Antibody Mutations at the Surface of KorA

A tyrosine on a strand of the bacterial protein KorA marks the site studied here, where hydrophobic side chains lie among polar and charged neighbours. The binder is an antibody Fv. All structures and binding outcomes below come from a predictive model, and none from an assay.

Target sequence: MKMIEQNSVDIAFSQKAAREITVVMRSKREWYFTFIADDPVTGKPNKYTLLTQRGKLRTWADPKYLFKFLHERGVIYGNFKLNQDEKHETNKYSSNSSP

Starting design: VH: QVQLVQSGAEVKKPGASVKVSCKAFGYIFTAYSIHWVRQAPGQGLEWVGWIFTDDGSTRYAQKFQGRVTMTRDTSISTAYMELSRLRSDDTAVYYCARSILILRPFFDSWGQGTMVTVSS VL: DIQMTQSPSSVSASVGDRVTIACQASQYIRSALNWYQQRPGKAPQLLIYKASTLQSGVPSRFSGSGSGTDFTLTINSLQPEDFATYYCQQSRSVPFTFGGGTKLEIK

Numbering runs sequentially along each chain and follows no antibody scheme. Each step mutates the template, the best design so far.

Q: Heavy-chain L101 in CDR-H3 rests against target I4 and makes a backbone hydrogen bond to target Y48. What does L101->I do?

A: It is predicted to strengthen binding and enters the template. Isoleucine keeps the I4 contact but loses the hydrogen bond, so the contacts do not explain the gain.

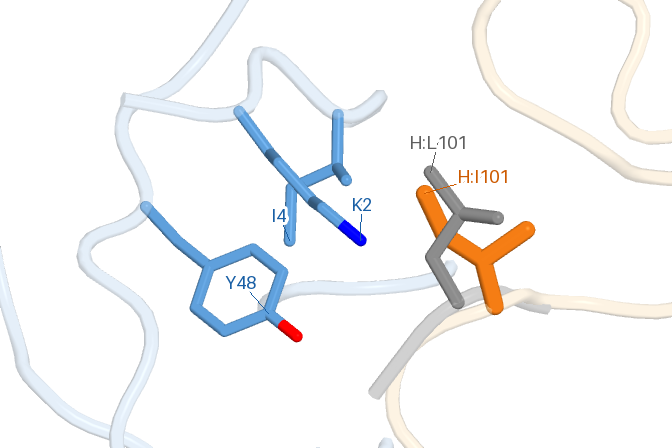
Heavy-chain L101->I, with the old side chain gray, the new one orange and target K2, I4 and Y48 blue. These views use one predicted model apiece and draw its polar contacts as dashes; only those that persist from model to model count as bonds in the text.

Q: Heavy-chain Y27 in CDR-H1 only grazes target E5. How does Y27->K fare?

A: It is far inferior by the score, and the antibody cannot be placed reliably. Although lysine could complement the glutamate, the ring may be needed to support the loop's shape.

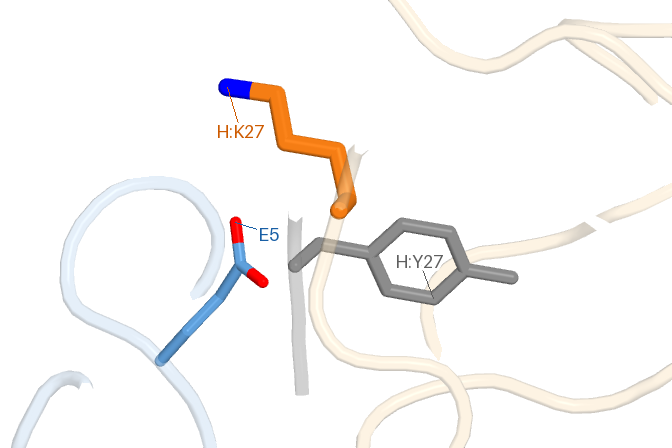
Heavy-chain Y27->K beside target E5.

Q: Heavy-chain I102 in CDR-H3 nestles among target A12, F35, A37 and Y48. What follows from I102->L?

A: Predicted binding weakens. Leucine reaches target I4 and S8 but leaves A37, suggesting that this hydrophobic pocket is sensitive to where a side chain branches.

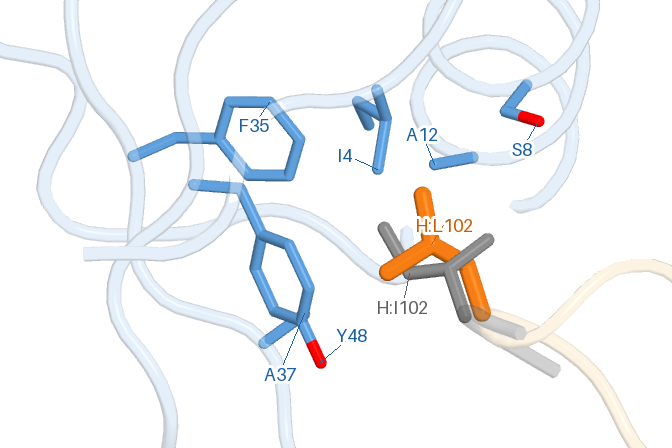
Heavy-chain I102->L among target I4, S8, A12, F35, A37 and Y48.

Q: Heavy-chain L103 in CDR-H3 lies against target Q15, while light-chain Y49 in the framework brushes target I11 and Q15. What happens with L103->Y and Y49->M together?

A: The pair is superior by the score, and both are carried forward. The new tyrosine covers target I11 as well as Q15, the methionine has no steady target contact, and heavy-chain I101 regains its bond to target Y48. The broad ring may fit the helix better, though this step cannot divide the credit.

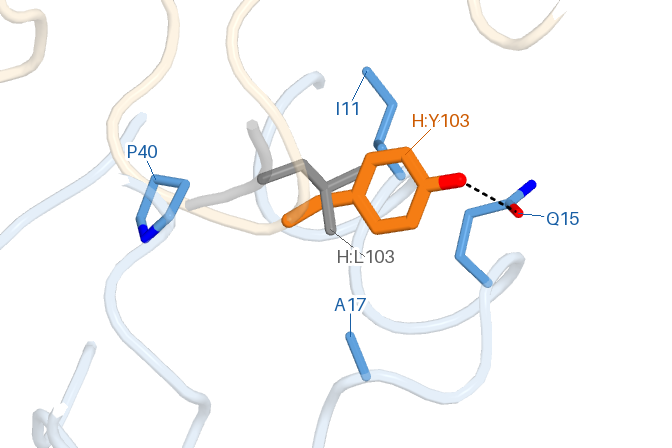
Heavy-chain L103->Y with target I11, Q15, A17 and P40.

Q: Heavy-chain I102 now touches target I4, S8, A12, F35, A37 and Y48. What is the effect of I102->F?

A: Binding is predicted to weaken sharply. No dependable pose emerges, probably because the ring is too bulky for the pocket.

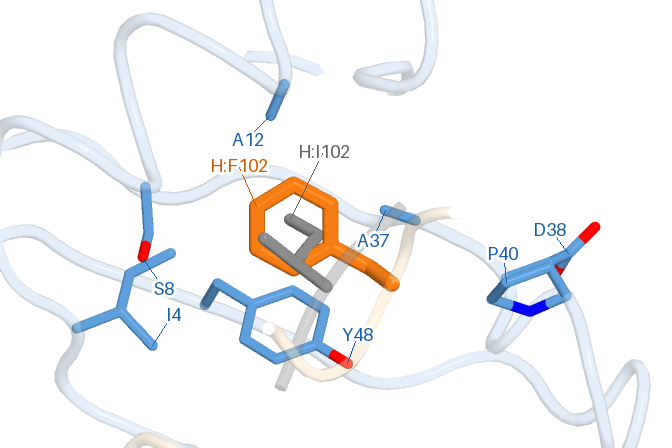
Heavy-chain I102->F with target I4, S8, A12, A37 and Y48.

Q: Heavy-chain I28 in CDR-H1 contacts target E5, L51 and G55, with a backbone hydrogen bond to E5. Light-chain F96 in CDR-L3 meets target V41. How do I28->T and F96->Y perform together?

A: They are far inferior by the score, leaving the pose uncertain. Each brings a hydroxyl to a hydrophobic contact, and either could be responsible.

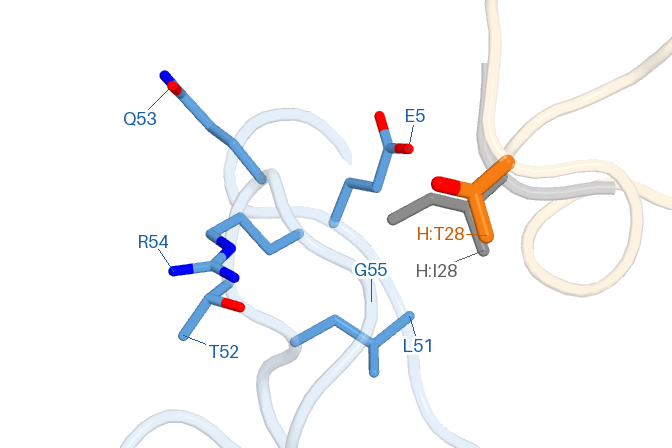
Heavy-chain I28->T, laid onto the template's pose, near target E5, L51 and G55.

Q: Heavy-chain F52 in CDR-H2 leans on target K2. What comes of F52->T?

A: The mutation is predicted to strengthen binding and joins the template. Threonine hardly reaches the lysine, but heavy-chain D54 and D55 now form salt bridges with it, and heavy-chain W50 meets target T42. Removing the ring probably lets the opposite charges approach.

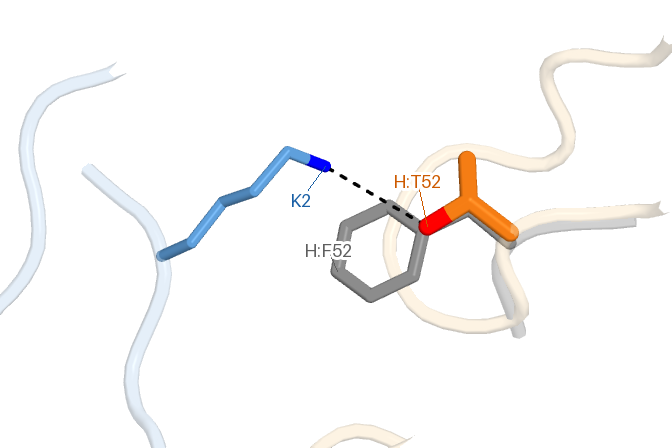
Heavy-chain F52->T beside target K2.

Q: Heavy-chain I28 now rests on target L51 and G55, and heavy-chain T52 skims target K2. What about I28->T with T52->Y?

A: By the score, this variant is far inferior. Threonine keeps target L51 and makes a backbone hydrogen bond to E5, but loses G55. Tyrosine contacts target K2 and hydrogen-bonds to D39, while contacts elsewhere with target V41 and T42 fall away. The ring may displace that loop, though neither mutation is tested alone.

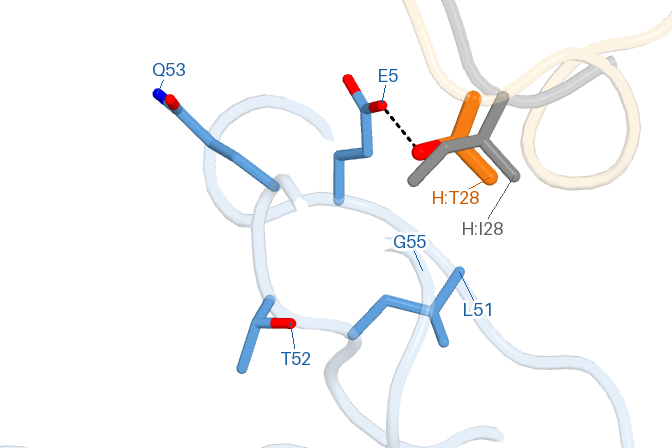
Heavy-chain I28->T with target E5, L51 and G55.

Q: Heavy-chain Y103 lies across target I11 and Q15 and now hydrogen-bonds to Q15. What does Y103->F change?

A: It greatly weakens predicted binding. The ring keeps both contacts but loses its hydrogen bond, and contacts elsewhere with target P40 and T42 disappear. Light-chain K50 bonds to target Q15 instead, evidently without compensating. The hydroxyl probably helps position CDR-H3.

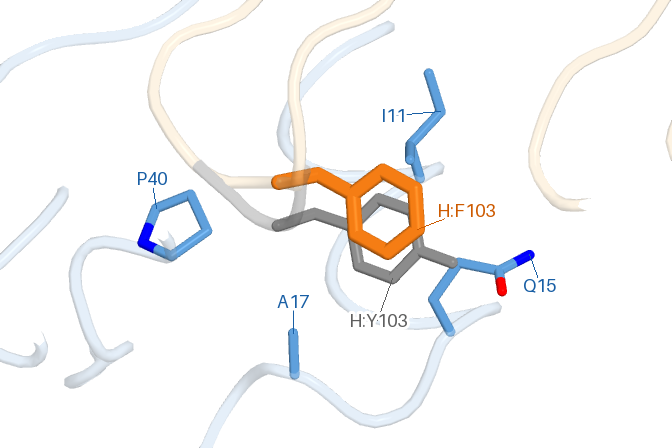
Heavy-chain Y103->F with target I11, Q15, A17 and P40.

Q: Heavy-chain Y32 in CDR-H1 touches and hydrogen-bonds to target E5, while heavy-chain I102 fills the pocket by target F35. How do Y32->W and I102->L fare?

A: The combination is far inferior by the score. Tryptophan preserves both interactions with E5, but leucine loses target S8, A12 and A37. A poorer pocket fit would agree with the earlier leucine result, although the larger ring may add to the cost.

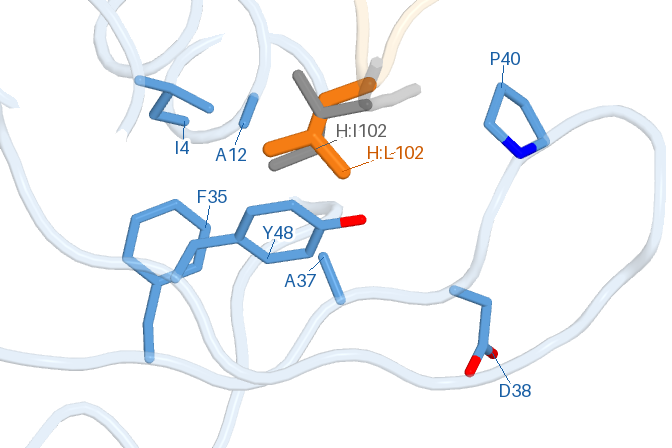
Heavy-chain I102->L with target I4, A12, F35, A37 and Y48.

Q: Heavy-chain A31 in CDR-H1 lightly brushes target M3, I4, E5 and L51, and heavy-chain Y103 holds target I11 and Q15. What results from A31->S with Y103->P?

A: A large weakening of binding is predicted, with no trustworthy pose. Proline removes both ring and hydroxyl and constrains the backbone, a plausible cause, but the serine's share is unknown.

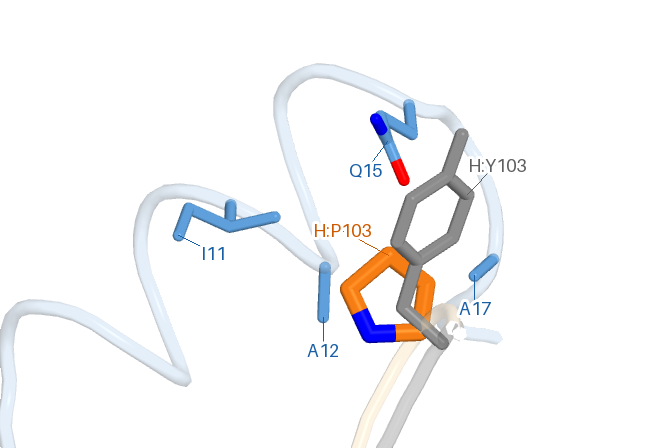
Heavy-chain Y103->P with target I11, A12, Q15 and A17.

Q: Heavy-chain Y32 engages target E5, and light-chain V94 in CDR-L3 sits against target V41. What do Y32->T and V94->L bring?

A: The result is far inferior by the score, and the complex is not modelled with confidence. Threonine may be too short to reach E5, or leucine may crowd V41.

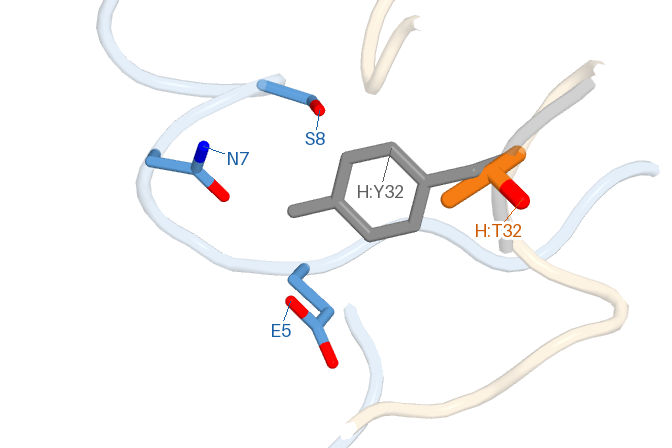
Heavy-chain Y32->T, laid onto the template's pose, near target E5, N7 and S8.

Q: Heavy-chain T52 is just within reach of target K2. Heavy-chain I101 contacts target K2, I4 and Y48, with a backbone bond to Y48. What follows from T52->E plus I101->S?

A: Predicted binding becomes much weaker, and no reliable arrangement is found. Serine gives up hydrophobic surface, while glutamate might repel the nearby heavy-chain aspartates. The two effects cannot be separated here.

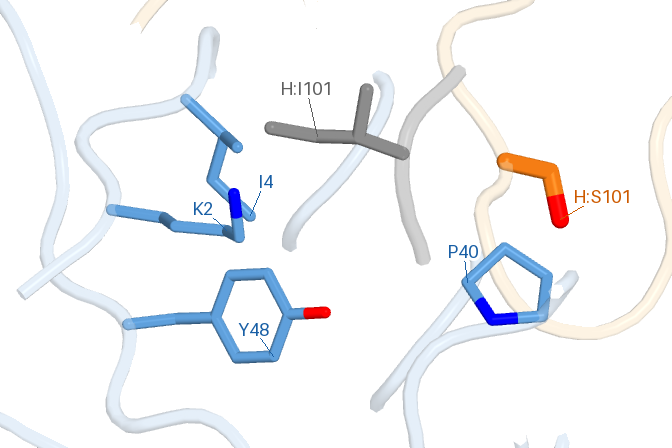
Heavy-chain I101->S, laid onto the template's pose, near target K2, I4, P40 and Y48.

Q: Heavy-chain Y32 offers target E5 both packing and a hydrogen bond. How does Y32->F compare?

A: It is about level by the score, and the template stays. Phenylalanine still lies against E5 without the bond, which suggests that this hydroxyl adds little.

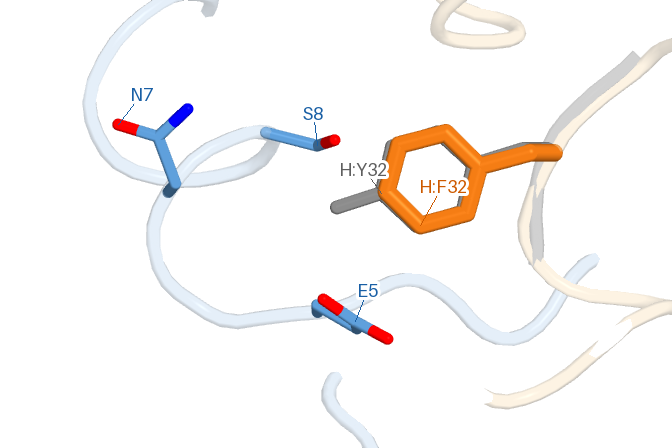
Heavy-chain Y32->F with target E5, N7 and S8.

Q: Heavy-chain Y103 contacts target I11 and Q15, and its CDR-H3 neighbour R104 only grazes target P40. What happens with Y103->P and R104->F?

A: The pair is inferior by the score. Proline leaves target I11 for D38 and P40 and makes a backbone hydrogen bond to Q15, which phenylalanine scarcely touches. Keeping a bond from this position may soften the loss of the tyrosine, but neither mutation is isolated.

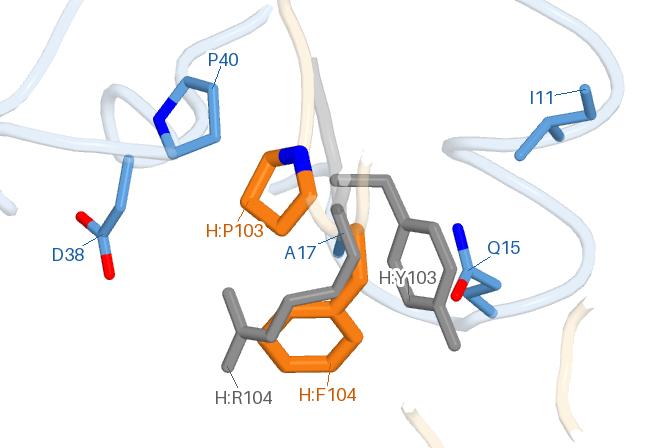
Heavy-chain Y103->P and R104->F with target I11, Q15, D38 and P40.

The best design carries heavy-chain F52->T, L101->I and L103->Y with light-chain Y49->M. It is far superior to the start by the score, and its interface is predicted with confidence.

Final design: VH: QVQLVQSGAEVKKPGASVKVSCKAFGYIFTAYSIHWVRQAPGQGLEWVGWITTDDGSTRYAQKFQGRVTMTRDTSISTAYMELSRLRSDDTAVYYCARSIIIYRPFFDSWGQGTMVTVSS VL: DIQMTQSPSSVSASVGDRVTIACQASQYIRSALNWYQQRPGKAPQLLIMKASTLQSGVPSRFSGSGSGTDFTLTINSLQPEDFATYYCQQSRSVPFTFGGGTKLEIK

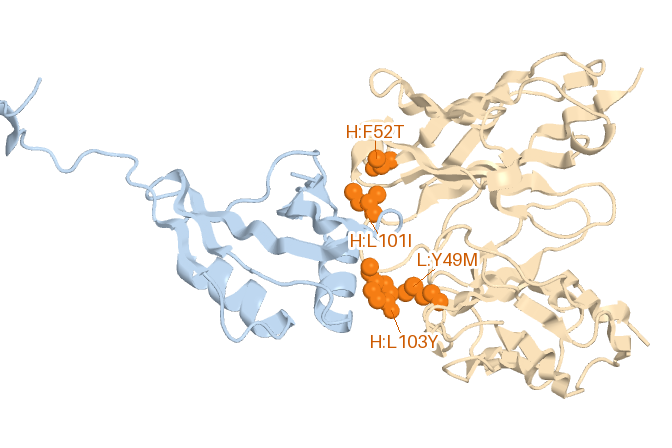
The final complex, with the target pale blue, the binder pale orange and side chains that differ from the start as orange spheres.

The predictions favor an interface centred on CDR-H3. Isoleucine suits heavy-chain 101, against target I4 and Y48, and heavy-chain 102, in the pocket lined by target A12, F35, A37 and Y48. Heavy-chain 103 does best with tyrosine, which covers target I11 and hydrogen-bonds to Q15. Threonine at heavy-chain 52 appears to leave room for heavy-chain D54 and D55 to pair with target K2.

Around that core, the favored design keeps heavy-chain I28 on target L51 and light-chain V94 and F96 on target V41, while either tyrosine or phenylalanine serves at heavy-chain 32. In the heavy chain, the predictions argue against leucine or phenylalanine at 102, losing the hydroxyl at 103 and lysine at 27. Proline at 103 and small polar residues at 28, 32 or 101 also look unfavorable, though that evidence comes only from paired mutations.